Edits to a minibinder against an Acinetobacter spore coat protein U domain-containing protein

Target sequence: MKKLLLLILSLSAYSIANAGFNILNTPEVISVGRCHMGYCSWSKSISTKIISETSKNVLLEATLLGGTSEFDPEDSRGGDQDIRWDKKPHKLIINCSYTKPSVGSGSQLTILDFSSEDGMPAVYDSDISVYFKYCHSYTDNGDAPKEFGYIN

Starting binder, 63 residues: MTKKEELLKKLDEYAKRFEEKGIEENDNGFSKDDILRIKAIISIDADDEMLDNIEEYVDSKAG

Backbone model:
Amino acid sequence: MKKLLLLILSLSAYSIANAGFNILNTPEVISVGRCHMGYCSWSKSISTKIISETSKNVLLEATLLGGTSEFDPEDSRGGDQDIRWDKKPHKLIINCSYTKPSVGSGSQLTILDFSSEDGMPAVYDSDISVYFKYCHSYTDNGDAPKEFGYIN
Amino acid sequence: MTKKEELLKKLDEYAKRFEEKGIEENDNGFSKDDILRIKAIISIDADDEMLDNIEEYVDSKAG
């Protein structure tokens, strides 16, 4: 009877963890954003604050450091790049949501439309990268919208 | 007024305080840009629980 009860509790916990986001709360996580015109943009995590967490979405404030490197066609995703980090961090507001995924910077809010016919324009690569880094702890070079179920 | 409309009005009142004081950011590191970002998020689809959480947050930062 005890073993069966423990098994049921374990299954319930796993069910919740698999249904949601995986919010990044680790500092010093480096990811590449957009590479364009001979340069790549980068971000390094500093801190994450959850403003609101509901069954529907997670609204968070990300504090991060931006950076720039020269374009390396052999390694555009990270690693031992010569990244020139900005001197001051900045804040983003990120809405982790399967219905209205979005990233807010300054006075702008970008809604990430992953299902657009031609895919998202490359100008959004940094926003997409930051969204999946913070909402899913994802920094790999895959098709993240497909991998996490935003599109087929 | 709905809860969303009440919170948006409160955010406008906070933004007015920044303008009256001539500041962009308060001692808590909360800014007019933070208000604009939060208003935009509220507008896309915040439920009552999310609105309550946001209100608590902005009151702690700007109240």

All structures and binding effects described here are computed predictions, not measurements.

1. The first mutant carries A40→E, E49→R and Y57→E. In the starting binder, A40 rests on target L109, E49 on T54, and Y57 on I51 while hydrogen-bonding to E61. The mutant is inferior by the score, so the start remains the incumbent. All three side chains keep their packing partners, but the bond to target E61 disappears, as does a salt bridge from binder D34 to target K91. Placing acids against hydrophobic residues probably adds to the cost.

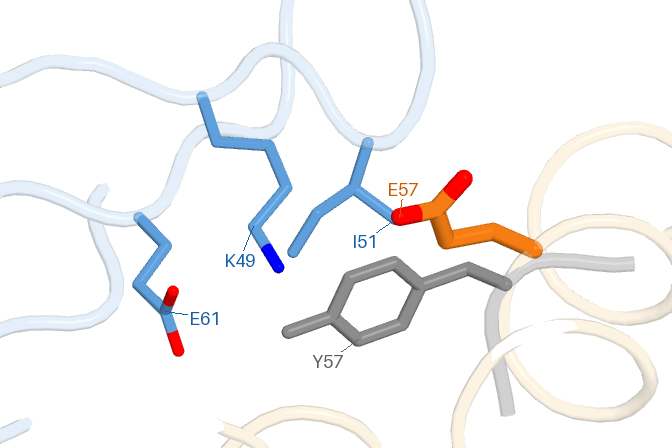
Y57→E near target K49, I51 and E61, with the old side chain gray, the new one orange and target residues blue. The close-ups each come from a single predicted structure, whose polar contacts are dashed; some don't hold up in repeat predictions, and the text doesn't count them.

2. I44→D, Y57→V and K61→E alter the binder's contacts with target K100 and I111, with I51 and E61, and with the like-charged K49, respectively. By the score this mutant is far inferior, and it has no reliably predicted binding mode. Losing hydrophobic cover at 44 and 57 may outweigh any relief of repulsion at 61.

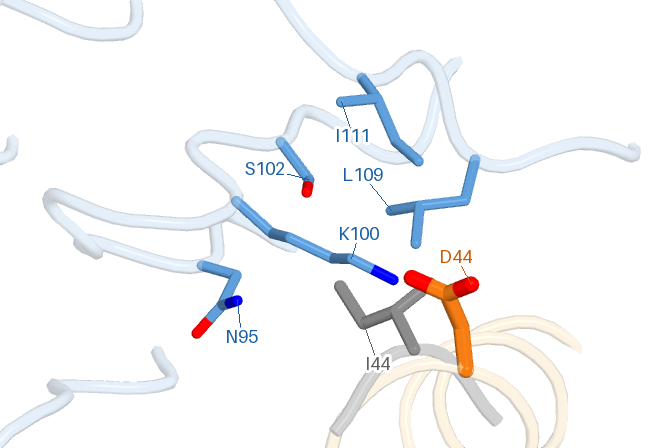
I44→D near target K100, L109 and I111.

3. The edits are D34→S, I41→T and D45→E. Binder D34 pairs with target K91 but lies near the acidic E61, I41 touches L59 and L109, and D45 has no lasting partner. The mutant is superior by the score and becomes the incumbent, with all three edits carried forward. S34 hydrogen-bonds to target E61, which binder Y57 releases, and T41 touches target L59 and N95. The longer E45 hydrogen-bonds to target N95 and S97 and lies against K100. Reduced repulsion and new polar contacts plausibly share the credit.

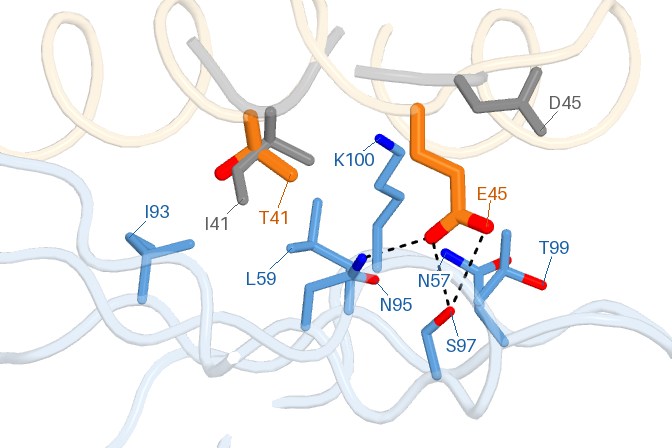
D45→E and I41→T near target L59, N95, S97 and K100.

4. L36→F, T41→L and M50→T replace a residue grazing target G106, one touching L59 and N95, and one resting on L59. The result is far inferior by the score. F36 meets target S107 and L41 extends to I93 and L109, but T50 leaves L59, and the backbone of binder G29 loses its hydrogen bond to target K91. The added bulk may unsettle helix 2 while the shorter residue 50 weakens the hold of helix 3.

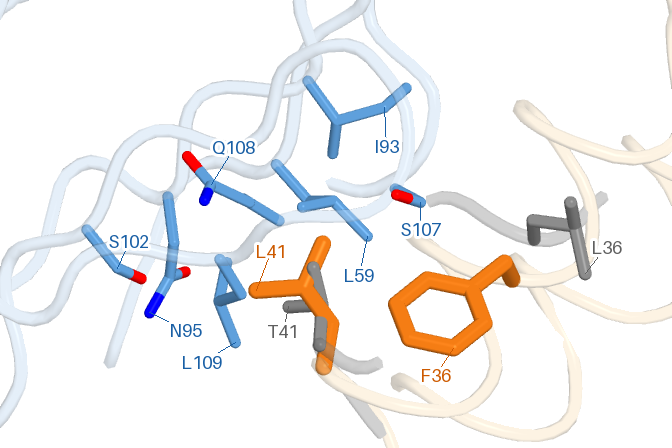
T41→L and L36→F near target L59, I93, S107 and L109.

5. T41→R alone changes the helix 2 residue that sits against target L59 and N95. The score places this mutant far below the incumbent, and its placement on the target is uncertain. A long, charged side chain probably cannot fit this partly hydrophobic spot.

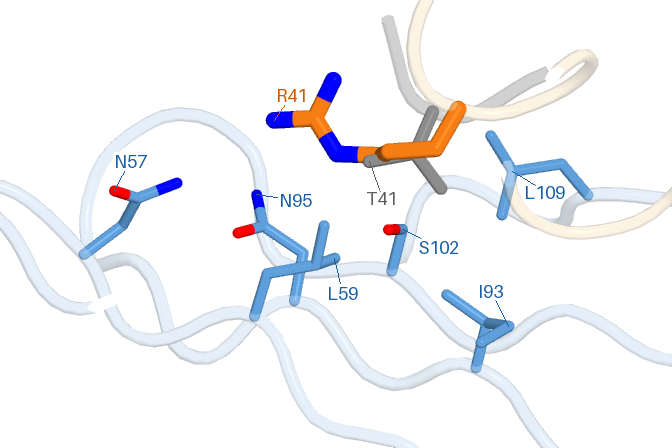
T41→R near target L59, I93 and N95.

6. This mutant combines R37→K, I44→K and N53→E. Binder R37 lies across target I93 and G104 to G106, I44 covers L109 and I111, and N53 hydrogen-bonds to S52. It proves far inferior by the score, with no dependable model of the complex. A charge on the hydrophobic patch at 44 is one suspect, though no edit is isolated.

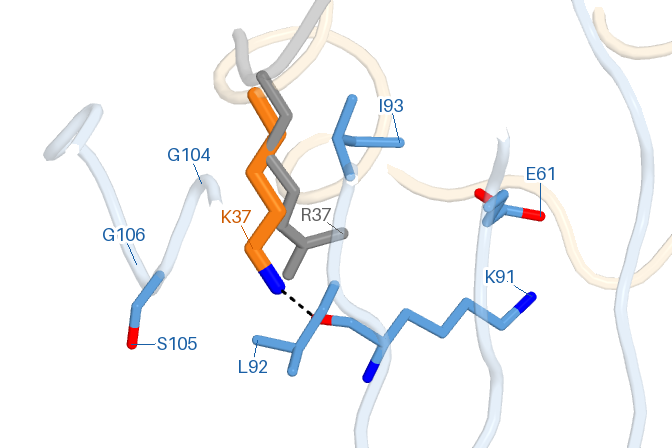
R37→K near target I93, G104, S105 and G106.

7. E45→D, M50→E and Y57→F affect the binder's hydrogen bonds to target N95 and S97 and its packing on L59 and I51. The mutant is far inferior by the score and does not settle convincingly on the target. Aspartate may be too short to keep those bonds, and glutamate is a poor chemical match for target L59.

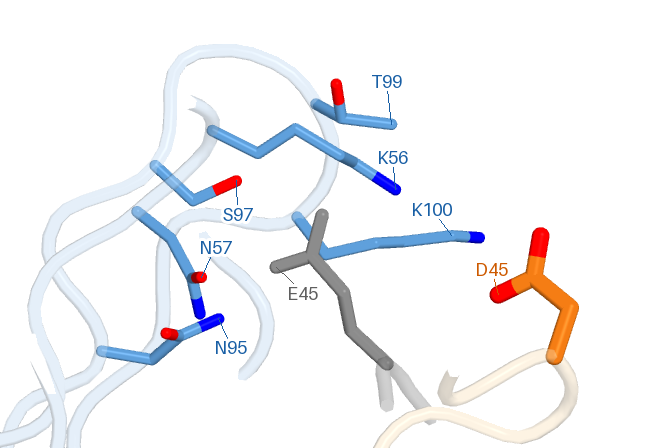
E45→D, overlaid on the incumbent's pose, near target N95, S97 and K100.

8. S34→Q, E49→D and M50→E replace the binder's partners for target E61, T54 and L59, respectively. By the score the combination is far inferior, and how it would dock is unclear. It shares M50→E with mutant 7, which suggests, without proving, that position 50 should stay nonpolar.

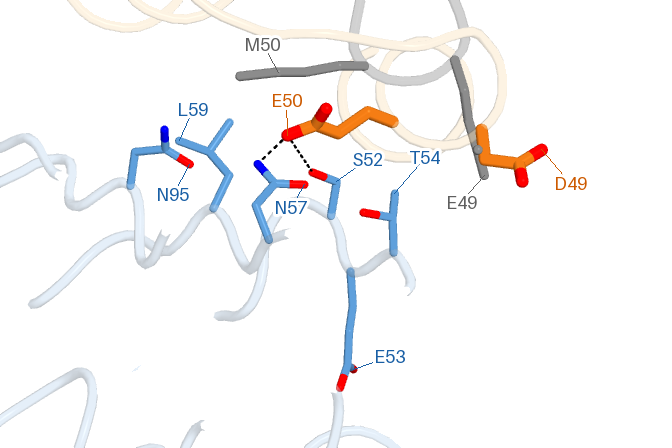
M50→E and E49→D near target T54, N57 and L59.

9. The edits are T41→W, E49→N and I54→P. Binder T41 and I54 both touch target L59, with T41 also on N95, while E49 touches T54. Far inferior by the score, the mutant yields no trustworthy complex. Tryptophan probably crowds the interface, and proline, which lacks a backbone amide hydrogen, may disrupt helix 3.

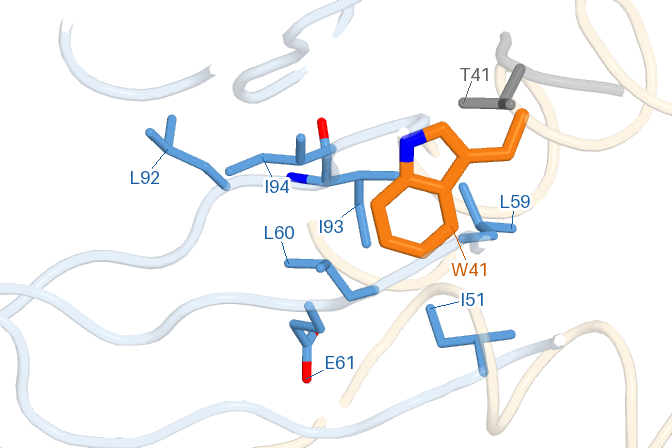
T41→W, overlaid on the incumbent's pose, near target I51, L59 and I93.

10. F30→Y, E45→Y and E49→L change a loop residue skimming target K91, the partner of N95 and S97, and the contact with T54. This mutant is inferior by the score. Y30 gains a hydrogen bond to target E61, and Y45 lies on K100, S102 and L109, while L49 hardly reaches T54. The new contacts apparently fail to repay the lost hydrogen bonds from binder E45 and G29.

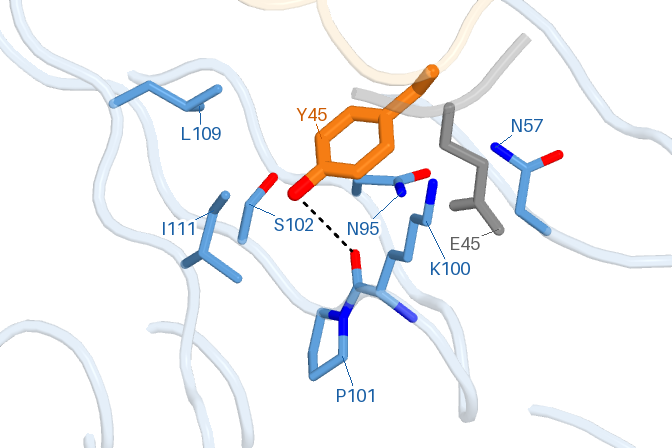
E45→Y near target N95, K100, S102 and L109.

11. Next come D47→V, I54→Y and Y57→M. Binder D47 brushes target K56, and I54 and Y57 rest on target L59 and I51. The score rates the mutant far inferior, and no binding geometry emerges with confidence. Tyrosine may be too large at 54, and methionine lacks the flat ring that covers target I51.

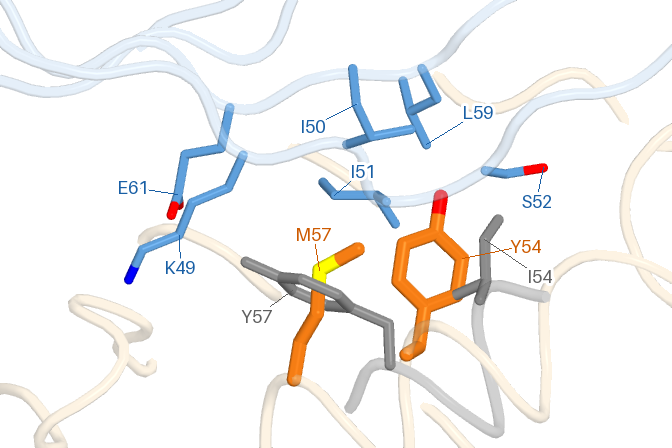
Y57→M and I54→Y, overlaid on the incumbent's pose, near target I51, S52 and L59.

12. This mutant carries F30→L, I54→V and A62→M. Binder F30 skims target K91, I54 rests on L59, and A62 makes no consistent contact. It is superior by the score, and all three edits pass into the new incumbent. Neither L30 nor M62 holds a target contact, and V54 only brushes target I51, S52 and L59. The contacts do not explain the gain.

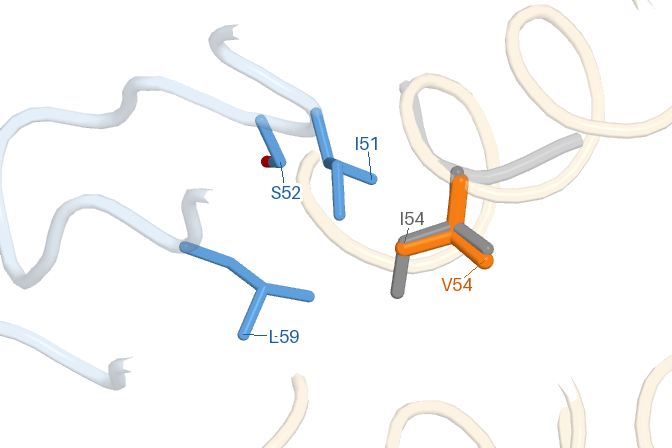
I54→V near target I51, S52 and L59.

13. E25→R, S34→R and V54→M act on a salt bridge to target K91, a hydrogen bond to E61 and the light contacts around L59. The outcome is far inferior by the score, with the binder's position left in doubt. Both arginines bring positive charge toward target K91, so repulsion and crowding are plausible causes.

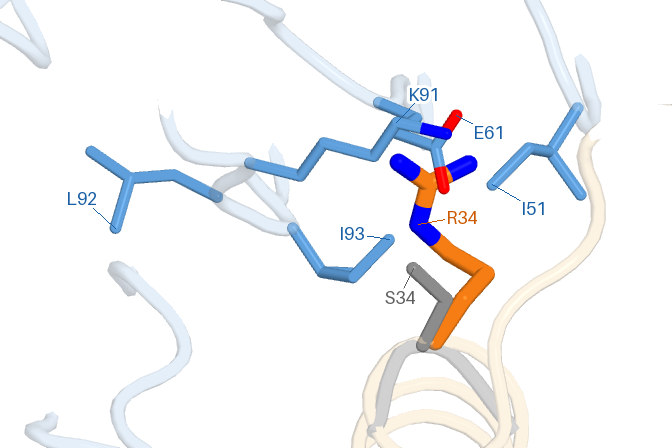
S34→R, overlaid on the incumbent's pose, near target E61, K91 and I93.

14. The edits are A40→K, E45→D and M50→L. Binder A40 touches target L109, E45 bonds to N95 and S97 beside K100, and M50 touches L59. By the score, the mutant is far inferior. K40 and L50 keep their partners, but D45 retains only target K100. The missing hydrogen bonds suggest that glutamate's extra length matters, although the other edits may contribute.

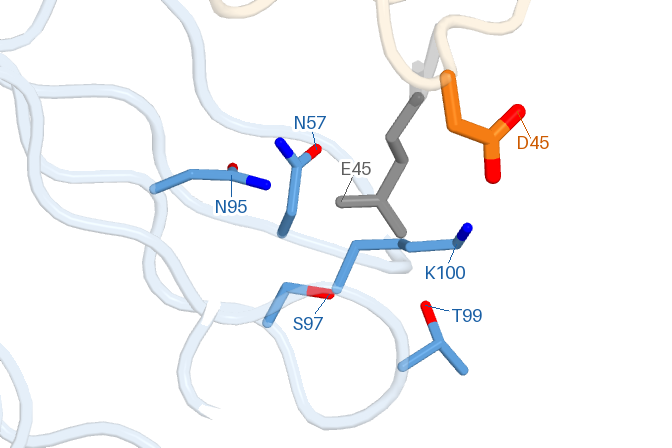
E45→D near target N95, S97 and K100.

15. Y57→K alone replaces the helix 3 ring that lies on target I51. The mutant is inferior by the score. Lysine still reaches I51, but its slender, flexible chain probably covers that hydrophobic side chain less well.

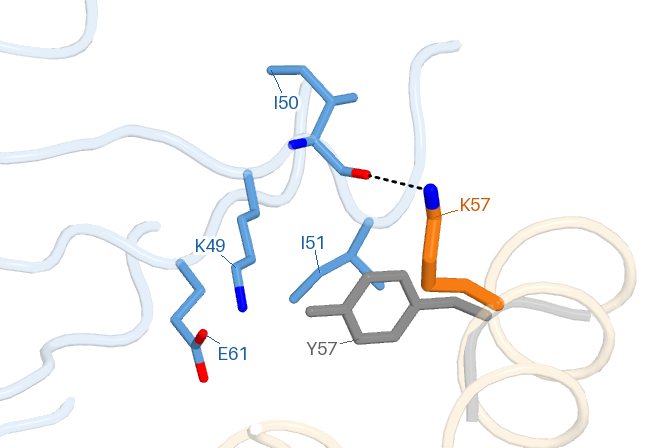
Y57→K near target K49, I51 and E61.

16. E25→D, D47→E and Y57→L alter the incumbent's salt bridges to target K91 and K56 and its contact with I51. This set is far inferior by the score. D25 scarcely reaches target K91, E47 touches K56 without pairing, and L57 stays on I51. Both salt bridges are lost despite unchanged charges, suggesting that each depends on side-chain length.

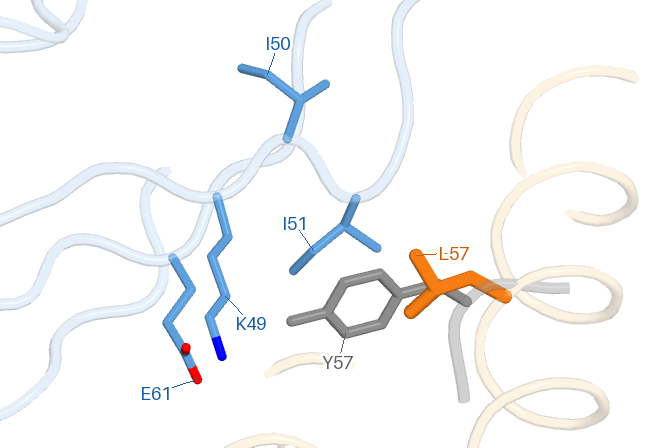
Y57→L near target K49, I51 and E61.

17. R37→A alone changes the binder residue that lies on target I93, G104 and G106 and hydrogen-bonds to the G106 backbone. Superior by the score, this mutant becomes the incumbent. A37 packs against target I93, G104 and S105. The backbones of binder A37 and D33 both hydrogen-bond to that of target G106, and binder S34 gains contact with target I93. The small side chain probably lets helix 2 sit closer to this glycine-rich stretch.

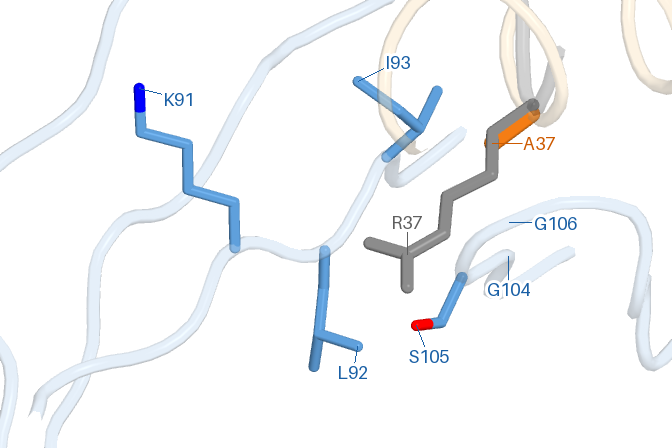
R37→A near target I93, G104, S105 and G106.

18. A37→Y, I38→F and E45→Y replace the binder's contacts with target I93 and G104 to G106, with I51 and I93, and with N95, S97 and K100. The mutant is far inferior by the score. Y37 hydrogen-bonds to the target backbone at G106 and S107, but binder D33 loses its own bond to G106. F38 trades target I93 for L59, and Y45 keeps only K100. The rings probably prevent close seating of helix 2, compounding the loss of the E45 bonds.

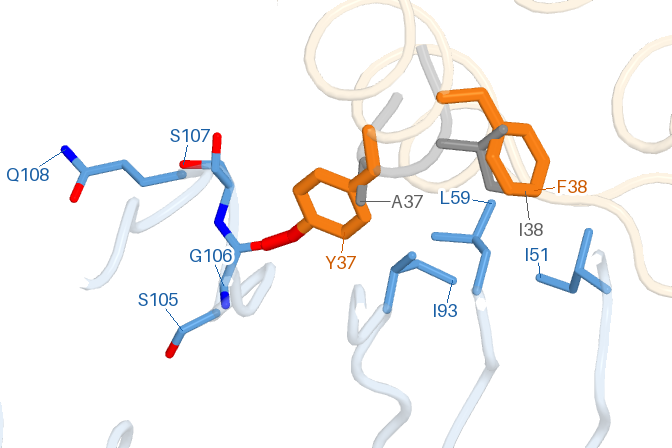
A37→Y and I38→F near target I51, L59, I93 and G106.

The best design is mutant 17, which carries F30→L, D34→S, R37→A, I41→T, D45→E, I54→V and A62→M. It is far superior to the start by the score, and its interface is predicted with confidence.

Final sequence: MTKKEELLKKLDEYAKRFEEKGIEENDNGLSKDSILAIKATISIEADDEMLDNVEEYVDSKMG

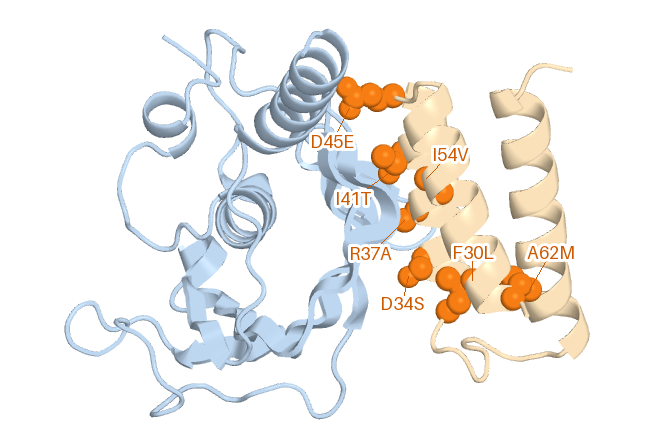
The final complex, with the target pale blue, the binder pale orange and side chains that differ from the start as orange spheres.

The predictions favor a binder whose helix 2 lies close against the target's strands, using compact side chains: alanine at 37 beside target G104 to G106, threonine at 41 on L59 and N95, and serine at 34 bonding to E61. Nonpolar cover comes from binder I38 on target I51 and I93, A40 and I44 on the L109 and I111 patch, M50 on L59, and the Y57 ring on I51. Polar anchors appear to need the right reach, with binder E45 bonding to target N95 and S97, E25 and the G29 backbone to K91, and N53 to S52.

The predictions disfavor bulk at binder positions 37 and 41, charge at 40, 44, 50 and 57, shorter acids at 25 and 45, and proline in helix 3. Only the effects of R37→A, T41→R and Y57→K are isolated, so the other preferences are inferred from combined edits and modelled contacts.